Q: The target is exodeoxyribonuclease 7 small subunit from the Terrabacteria group, possibly a single domain: MDLSDLTDLTFEQALAELRQIVTLLESGNGELDEHLARYERGVLLARYCTNLLDRAELRIRELTPEGEEIDFTGPLDSRS

The starting antibody Fv, numbered sequentially along its heavy (HC) and light (LC) chains, is: VH: QITLKESGPTLVKPTQTLTLTCTFSGFSLSGLFVIVSWIRQPPGKALEWLASIIPIDFTVYNPSLKSRLTVTKDTSKNQVVLTMTNMDPVDTATYYCARGDLGFPDYWGQGTLVTVSS VL: DIQMTQSPSSLSTSVGDRVTITCRASQDIYFFLAWYQQKPGKAPKLLIYDSSKLASGVASRFSGSGSGTDFTFTISSLQPEDVATYFCQQYAGFQFTFGQGTKLEIK

The predicted pose of the binder on its target:
């Protein structure tokens, strides 16, 4: 079980890897041992992503006395 | 409302096979990170994980008990079934089924006490 | 196999006291640790997950901290309804393992 590289991932990097793992698991292809390893890694990444989101939400609520939503109206990116 | 309930015999003789059914509602086994686990607790002792069924149609077993355990599912009845062979008085315990999402059990059944004695 | 060593095995203390229970993992489990409360004849109840996150509906006097191998569970001010057994559980891998439990009593 390799937990060390989780601390090096940004949320975007962790989510990208999680999406890859989900795609591979849904395809059903590969050896069983390979699928177990991917599933285990996917669970760890999902927990990590959830933890990062929860920490971000908590910090925002600590900056506003009543947990008000902060409007993130910086430069709007309406192009895509 | 997520619920789980264990059912099956409460008294088993040594050498017999135990079959317990976990009937659940409020969630689906098709969730990618949804795990249903069997966990037991001998009276006055620590919890012991037995097995988990995971979404890739695979079951992970406690290595020390693997030869005695089988877990199957019946998605049409919302059931997960534990079979444990060659029961012994040391297997006397409360047996729980539990649902985990993203790794840890967060919803537990009430448990069923199984006594193994002559 | 990841072993969880919990201490103390039992504790008797007074209402209003601060209670501290520890778990040590035999290897690095990052923050993948939960704390449960179990009353006699009842299923375990989740109190803390991911080492320090309070589960929904759980009183704020309960808290958790730690990462890696050393973890702490705290009741800031013991209440009569907190008489129970408390235990940790790691989920860094599929093979869940549990601490042996700490029986908490009021005296």
């Amino acid at each position: 079980m390799d937990l060390s590289d989780l601390t090096d991932l940004t949320f975007e990097q962790a989510l990208a890897e999680l999406r890859q793992i989900v795609t591979l698991l849904e395809s059903g292809n590969g050896e069983l041992d390979e699928h177990l390893a991917r599933y285990e890694r996917g669970v760890l990444l999902a927990r990590y992503c959830t933890n990062l989101l929860d920490r971000a939400e908590l910090r925002i609520r600590e900056l506003t006395p009543e947990g008000e939503e902060i409007d993130f109206t910086g430069p709007l990116d309406s192009r895509s | 409302q997520i619920t789980l309930k264990e059912s099956g015999p409460t008294l088993v003789k040594p050498t017999q096979t135990l079959t317990l059914t976990c009937t659940f509602s409020g969630f689906s086994l098709s969730g990618l990170f949804v795990i249903v686990s069997w966990i037991r607790q001998p009276p006055g002792k620590a919890l012991e994980w037995l097995a988990s069924i995971i979404p890739i149609d695979f079951t992970v077993y406690n290595p020390s008990l693997k030869s005695r355990l089988t877990v199957t599912k019946d998605t049409s009845k919302n059931q997960v079934v534990l079979t444990m062979t060659n029961m012994d008085p040391v297997d006397t315990a409360t047996y729980y089924c539990a649902r985990g999402d993203l790794g840890f059990p967060d919803y537990w059944g009430q448990g069923t006490l199984v006594t193994v004695s002559s | 196999d990841i072993q969880m060593t919990q201490s103390p095995s039992s504790l008797s203390t007074s209402v209003g006291d601060r209670v501290t229970i520890t778990c040590r993992a035999s290897q690095d489990i990052y923050f993948f640790l939960a704390w449960y409360q179990q009353k006699p004849g009842k299923a375990p109840k989740l109190l803390i997950y991911d080492s320090s996150k309070l589960a929904s509906g759980v009183a704020s006097r309960f808290s958790g901290s730690g990462s890696g191998t050393d973890f702490t569970f705290t009741i800031s001010s013991l209440q009569p309804e907190d008489v129970a057994t408390y235990f940790c559980q790691q989920y860094a891998g599929f093979q869940f393992t549990f601490g042996q439990g700490t029986k908490l009593e009021i005296k």

A: All structures and binding effects here are computed predictions, not measurements.

Q: HC Leu102 grazes target Val43, Ala46, Arg47 and Thr50, and LC Gly93 grazes target Met1 and Glu40. Is HC Leu102Trp + LC Gly93Trp worse at binding than the start, our reference?

A: Yes, it is predicted to be worse. No reliable pose emerges, so crowding by the tryptophans is only a guess.

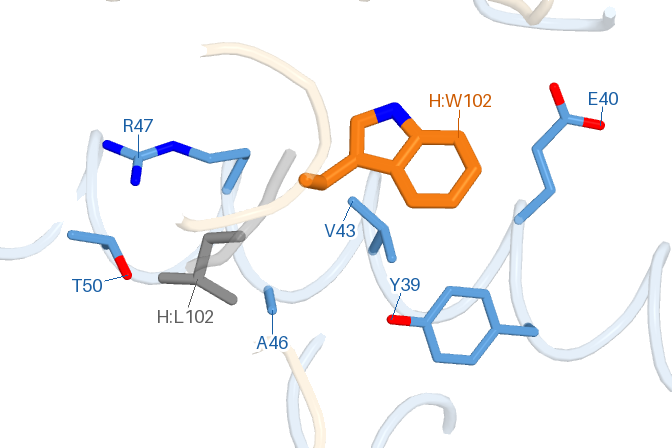
HC Leu102Trp is overlaid on the reference pose near target Val43 and Arg47, with the old side chain gray, the new orange and target residues blue. Throughout, dashed lines are the polar contacts of just the one model drawn; the text goes by what most predictions agree on, which may be fewer bonds.

Q: HC Phe58 rests on target Leu32 and Leu36, and LC Phe94 on target Leu36, Tyr39 and Glu40. How does HC Phe58Val + LC Phe94Trp compare in affinity?

A: Its predicted affinity matches the reference closely. Valine keeps only target Leu32, and tryptophan only Glu40. New contacts may compensate, including HC Val60 against target Leu36.

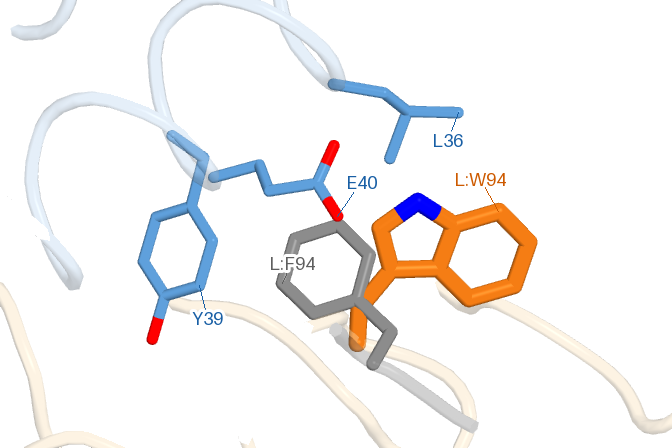
LC Phe94Trp is shown with target Leu36, Tyr39 and Glu40.

Q: LC Tyr30 lies against target Leu3 and Thr7. How would HC Phe58Tyr + LC Tyr30Ile change the interaction?

A: It is predicted to strengthen it, and this becomes the reference. HC Tyr58 keeps both leucine contacts, while LC Ile30 adds target Leu6. LC Asp50 also meets target Arg47, and LC Phe94 gains a backbone hydrogen bond to target Glu40. Isoleucine may fit the leucine patch better, but neither replacement is isolated.

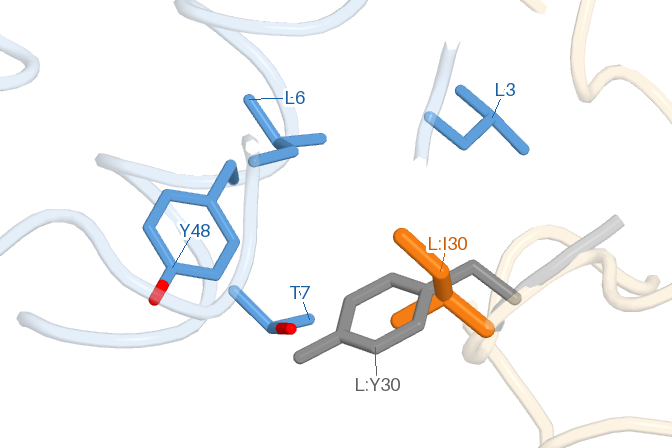
LC Tyr30Ile is shown with target Leu3, Leu6 and Thr7.

Q: HC Val34 brushes target Tyr39, and LC Tyr91 brushes target Leu44 and Arg47. HC Val34Met + LC Tyr91Thr would impair recognition. True?

A: Not true; predicted recognition stays steady. The methionine backbone hydrogen-bonds to target Tyr39, and threonine to Arg47. Losses may offset this, including the HC Leu102 backbone bond to that arginine.

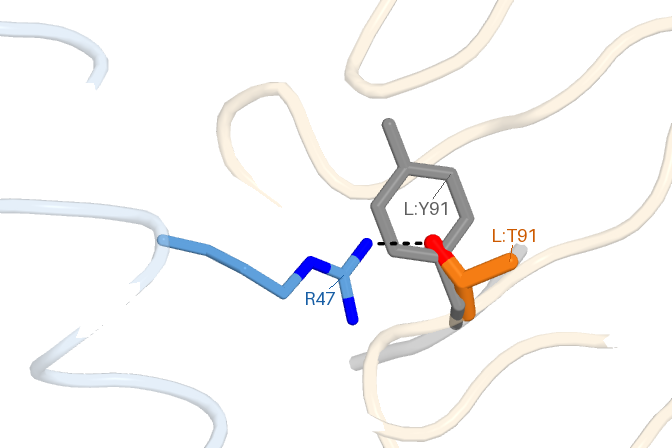
LC Tyr91Thr is shown with target Arg47.

Q: HC Leu102 now sits against target Ala46 and Arg47, and LC Phe31 against target Tyr48 and Asn51. Is binding better or worse after HC Leu102Trp + LC Phe31Gln?

A: Far worse, by prediction, with no dependable pose to explain it. Both variants carrying HC Trp102 suffer, but losing the LC ring may also matter.

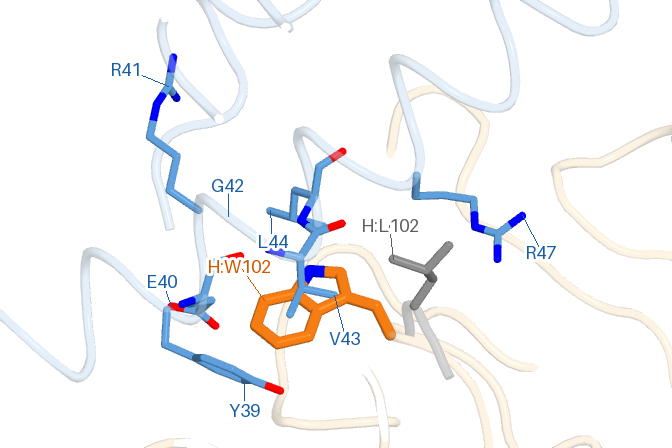
HC Leu102Trp is overlaid on the reference pose near target Val43, Leu44 and Arg47.

Q: LC Phe32 covers target Leu6, Leu44 and Arg47. Is LC Phe31Leu + LC Phe32Tyr worse at binding than the reference?

A: Yes, it is expected to be worse. The pose is uncertain, though removing one ring or adding a hydroxyl beside nonpolar residues could be costly.

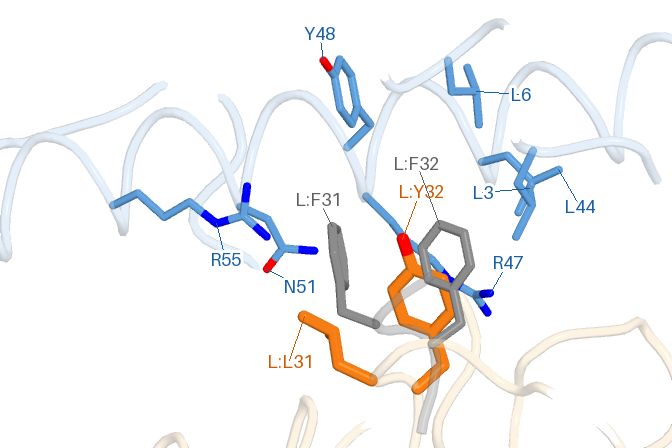
LC Phe31Leu + LC Phe32Tyr is shown with target Leu6, Leu44, Arg47 and Tyr48.

Q: LC Ile29 hardly reaches target Leu3, and framework residue LC Tyr49 skims target Arg47. How does LC Ile29Leu + LC Tyr49Phe compare?

A: Modelled affinity is about the same. Leucine makes no consistent contact and phenylalanine still skims the arginine, suggesting both positions are peripheral.

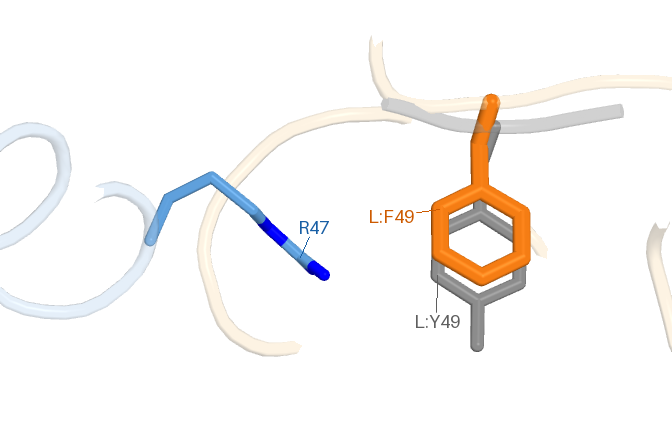
LC Tyr49Phe is shown with target Arg47.

Q: LC Phe94 contacts target Tyr39 and Glu40, its backbone bonding to the latter. How would LC Phe94Leu change the interaction?

A: It is predicted to strengthen it, giving a new reference. Leucine preserves those contacts, while LC Asp50 loses its packing against target Arg47. The contacts don't explain the gain; perhaps the smaller side chain fits more easily.

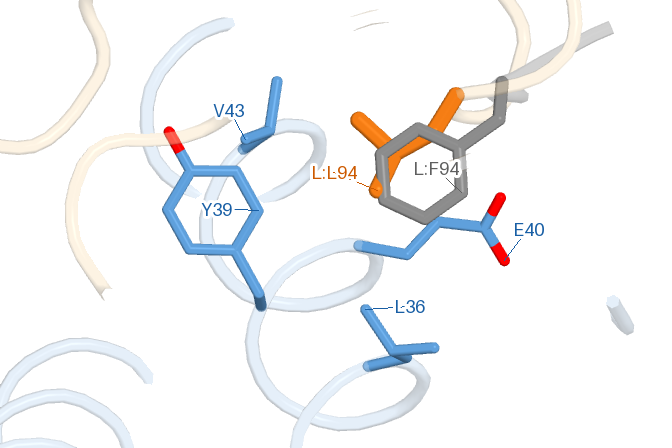
LC Phe94Leu is shown with target Tyr39 and Glu40.

Q: LC Ile30 touches target Leu3, Leu6 and Thr7. LC Ile30Val + LC Leu94Phe would impair recognition. True?

A: True, in the prediction. Valine reaches only target Leu3, and phenylalanine keeps the contacts of LC Leu94. Undoing the previous gain could explain the decline alone, so valine's share is unclear.

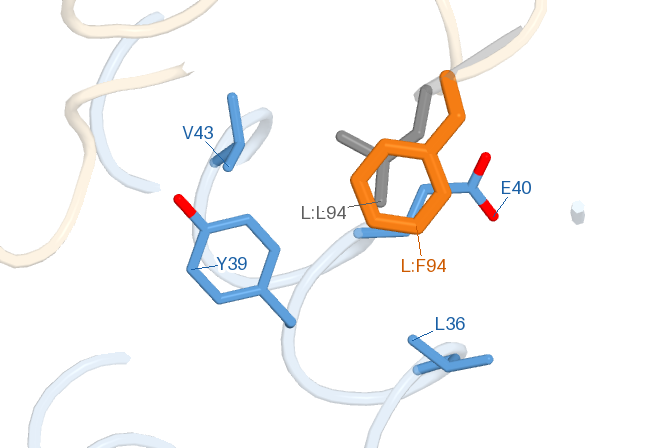
LC Leu94Phe is shown with target Tyr39 and Glu40.

Q: LC Phe31 and Phe32 together span target Leu3, Leu6, Leu44, Arg47, Tyr48 and Asn51. Is binding better or worse after LC Phe31Asn + LC Phe32Thr?

A: Computed binding is far worse. Asparagine merely grazes target Asn51, threonine retains only Arg47, and LC Ile30 loses target Thr7. Small polar side chains probably cannot cover this broad, largely nonpolar surface.

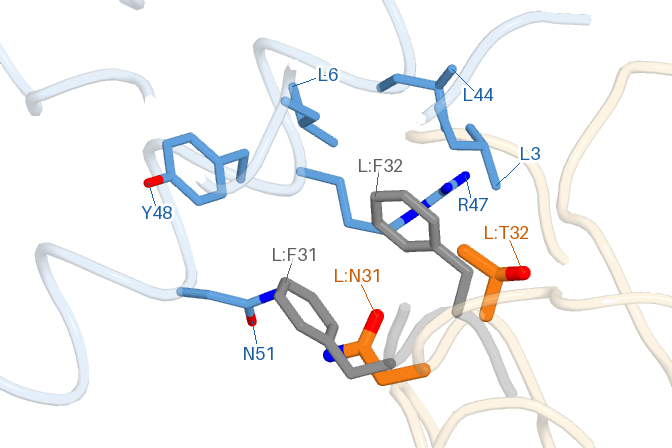
LC Phe31Asn + LC Phe32Thr is shown with target Leu44, Arg47, Tyr48 and Asn51.

Q: HC Leu102 rests on target Ala46 and Arg47, and LC Tyr91 just reaches that arginine. Is HC Leu102Pro + LC Tyr91Phe worse at binding?

A: No, it is predicted to be comparable. Proline keeps both contacts, phenylalanine settles against the arginine, and HC Ile35 meets target Tyr39. A compact nonpolar residue seems sufficient at HC 102.

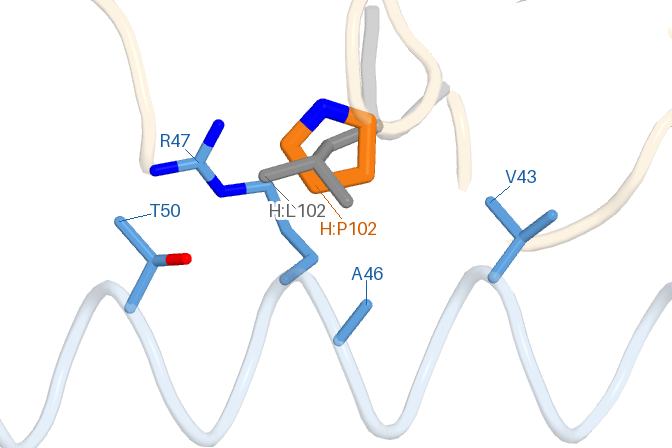
HC Leu102Pro is shown with target Ala46 and Arg47.

Q: LC Gly93 lightly touches target Glu40 and Leu44. How does LC Gly93Ser compare?

A: It closely matches the reference in predicted affinity. Serine only brushes target Met1, so it probably adds little.

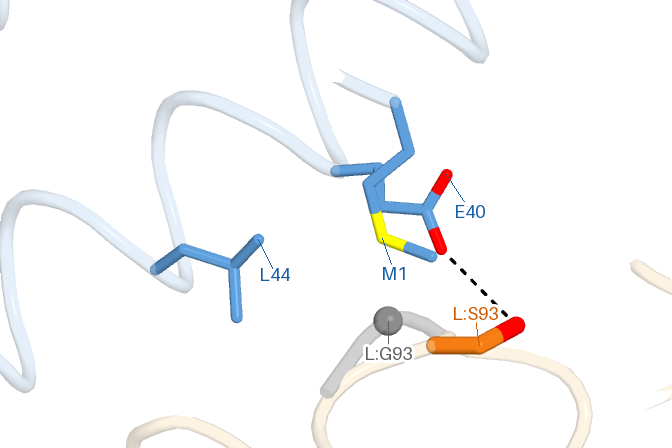
LC Gly93Ser is shown with target Met1, Glu40 and Leu44.

Q: HC Gly103 skims target Val43. How would HC Gly103Val change the interaction?

A: No real change is expected. Valine makes only marginal contact, with target Arg47, apparently too little to matter.

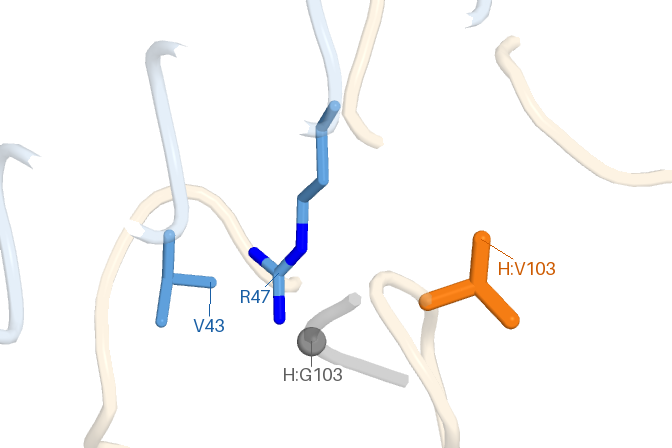
HC Gly103Val is shown with target Val43 and Arg47.

Q: HC Ile54 leans on target Tyr39, and HC Leu102 on target Ala46 and Arg47. HC Ile54His + HC Leu102Glu would impair recognition. True?

A: True, modelled recognition suffers. Histidine hydrogen-bonds to target Tyr39 and glutamate to Thr50, but the pose shifts. HC Leu32 loses target Val22 and its backbone bond to Tyr39, and HC Phe33 also loses that tyrosine. The new polar bonds apparently fail to repay the lost packing.

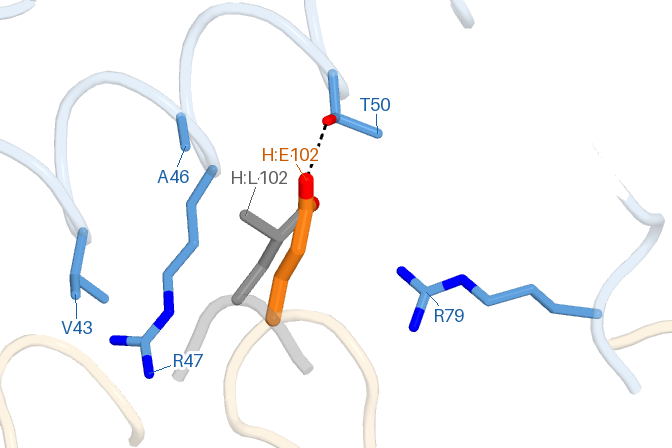
HC Leu102Glu is shown with target Ala46, Arg47 and Thr50.

Q: HC Tyr58 covers target Leu32, His35 and Leu36, and LC Leu94 covers target Tyr39 and Glu40. Is binding better or worse after HC Tyr58Leu + LC Leu94Gly?

A: Far worse, the prediction says. HC Leu58 keeps its partners, but glycine scarcely reaches target Glu40 and loses the backbone bond. The HC Leu32 bond to target Tyr39 also disappears. The missing LC side chain is the likelier cause, though it is not isolated.

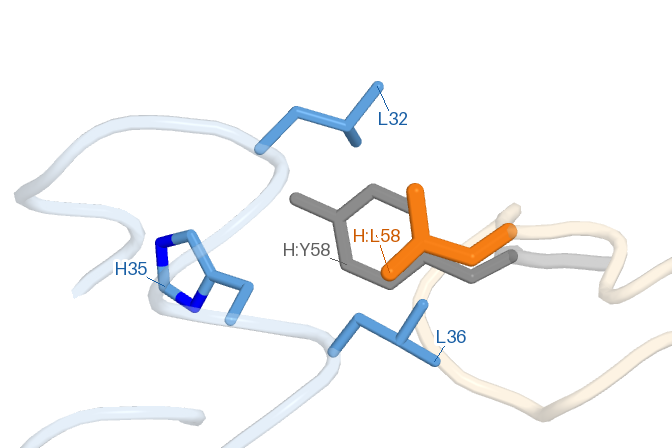
HC Tyr58Leu is shown with target Leu32, His35 and Leu36.

Q: LC Phe31 lies against target Tyr48 and Asn51. Is LC Phe31Trp worse at binding?

A: No, predicted binding is comparable. Tryptophan keeps both and adds target Arg47, suggesting phenylalanine already supplies enough aromatic surface.

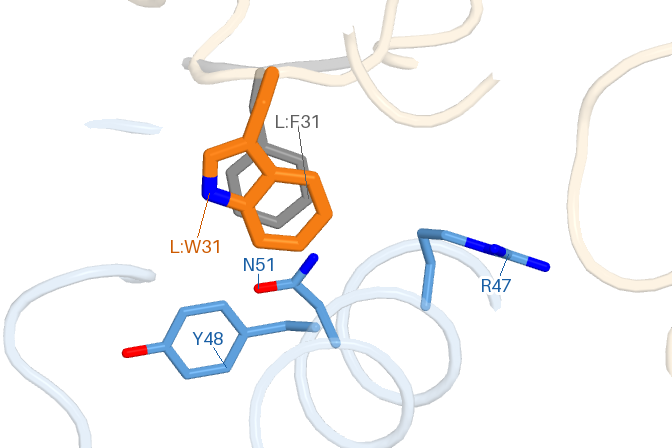
LC Phe31Trp is shown with target Arg47, Tyr48 and Asn51.

Q: HC Ile56 touches target Tyr39, and LC Lys53 forms a salt bridge with target Asp54. How does HC Ile56Phe + LC Lys53Arg compare?

A: It outperforms the reference in predicted affinity and replaces it. Phenylalanine reaches target Leu25 and Glu26, arginine packs against Asp54 in place of the salt bridge, and LC Asp50 regains target Arg47. The ring's new patch may help, but either replacement could be responsible.

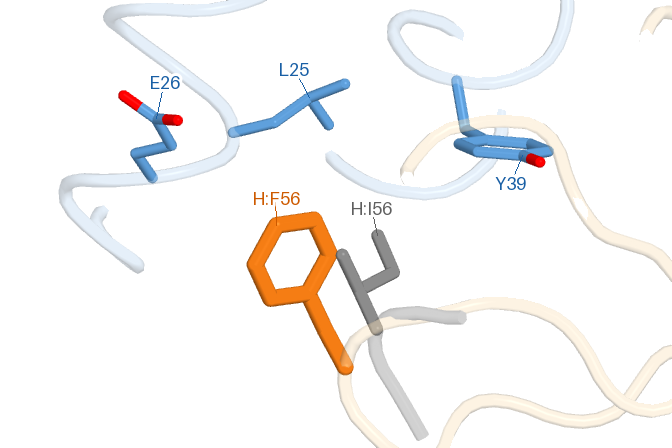
HC Ile56Phe is shown with target Leu25, Glu26 and Tyr39.

Q: Which design is best overall?

A: The one carrying HC Ile56Phe + HC Phe58Tyr + LC Tyr30Ile + LC Lys53Arg + LC Phe94Leu. It is predicted to bind far better than the start, with moderate confidence in its interface: VH: QITLKESGPTLVKPTQTLTLTCTFSGFSLSGLFVIVSWIRQPPGKALEWLASIIPFDYTVYNPSLKSRLTVTKDTSKNQVVLTMTNMDPVDTATYYCARGDLGFPDYWGQGTLVTVSS VL: DIQMTQSPSSLSTSVGDRVTITCRASQDIIFFLAWYQQKPGKAPKLLIYDSSRLASGVASRFSGSGSGTDFTFTISSLQPEDVATYFCQQYAGLQFTFGQGTKLEIK

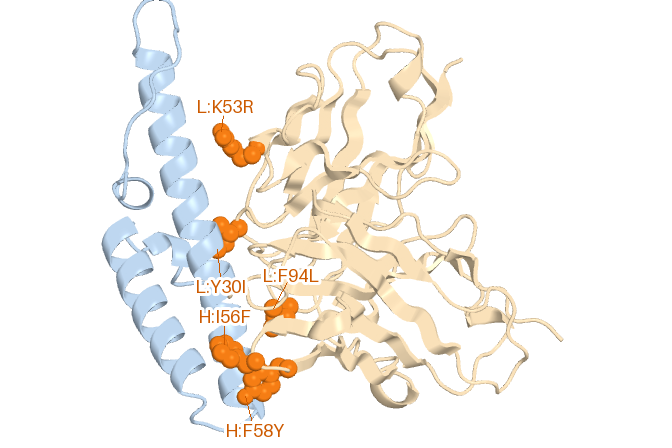
The whole complex shows the target pale blue, the binder pale orange and the replaced side chains as orange spheres.

Q: What does this target want from a binder?

A: The predictions favor broad nonpolar coverage of its helices. HC Leu32, Phe33, Ile54 and Pro55 gather around target Tyr39, while HC Leu102, LC Phe32 and a salt bridge from LC Asp50 engage target Arg47.

They favor phenylalanine or tryptophan at LC 31, phenylalanine at LC 32, and leucine or proline at HC 102. Leucine at LC 94 is the only gain shown alone. Isoleucine at LC 30 with tyrosine at HC 58, and phenylalanine at HC 56 with arginine at LC 53, are supported as pairs.

Judging from paired replacements, they disfavor small polar residues at LC 31 and 32, glycine at LC 94, tryptophan at HC 102, and trading nonpolar packing for polar bonds at HC 54 and 102.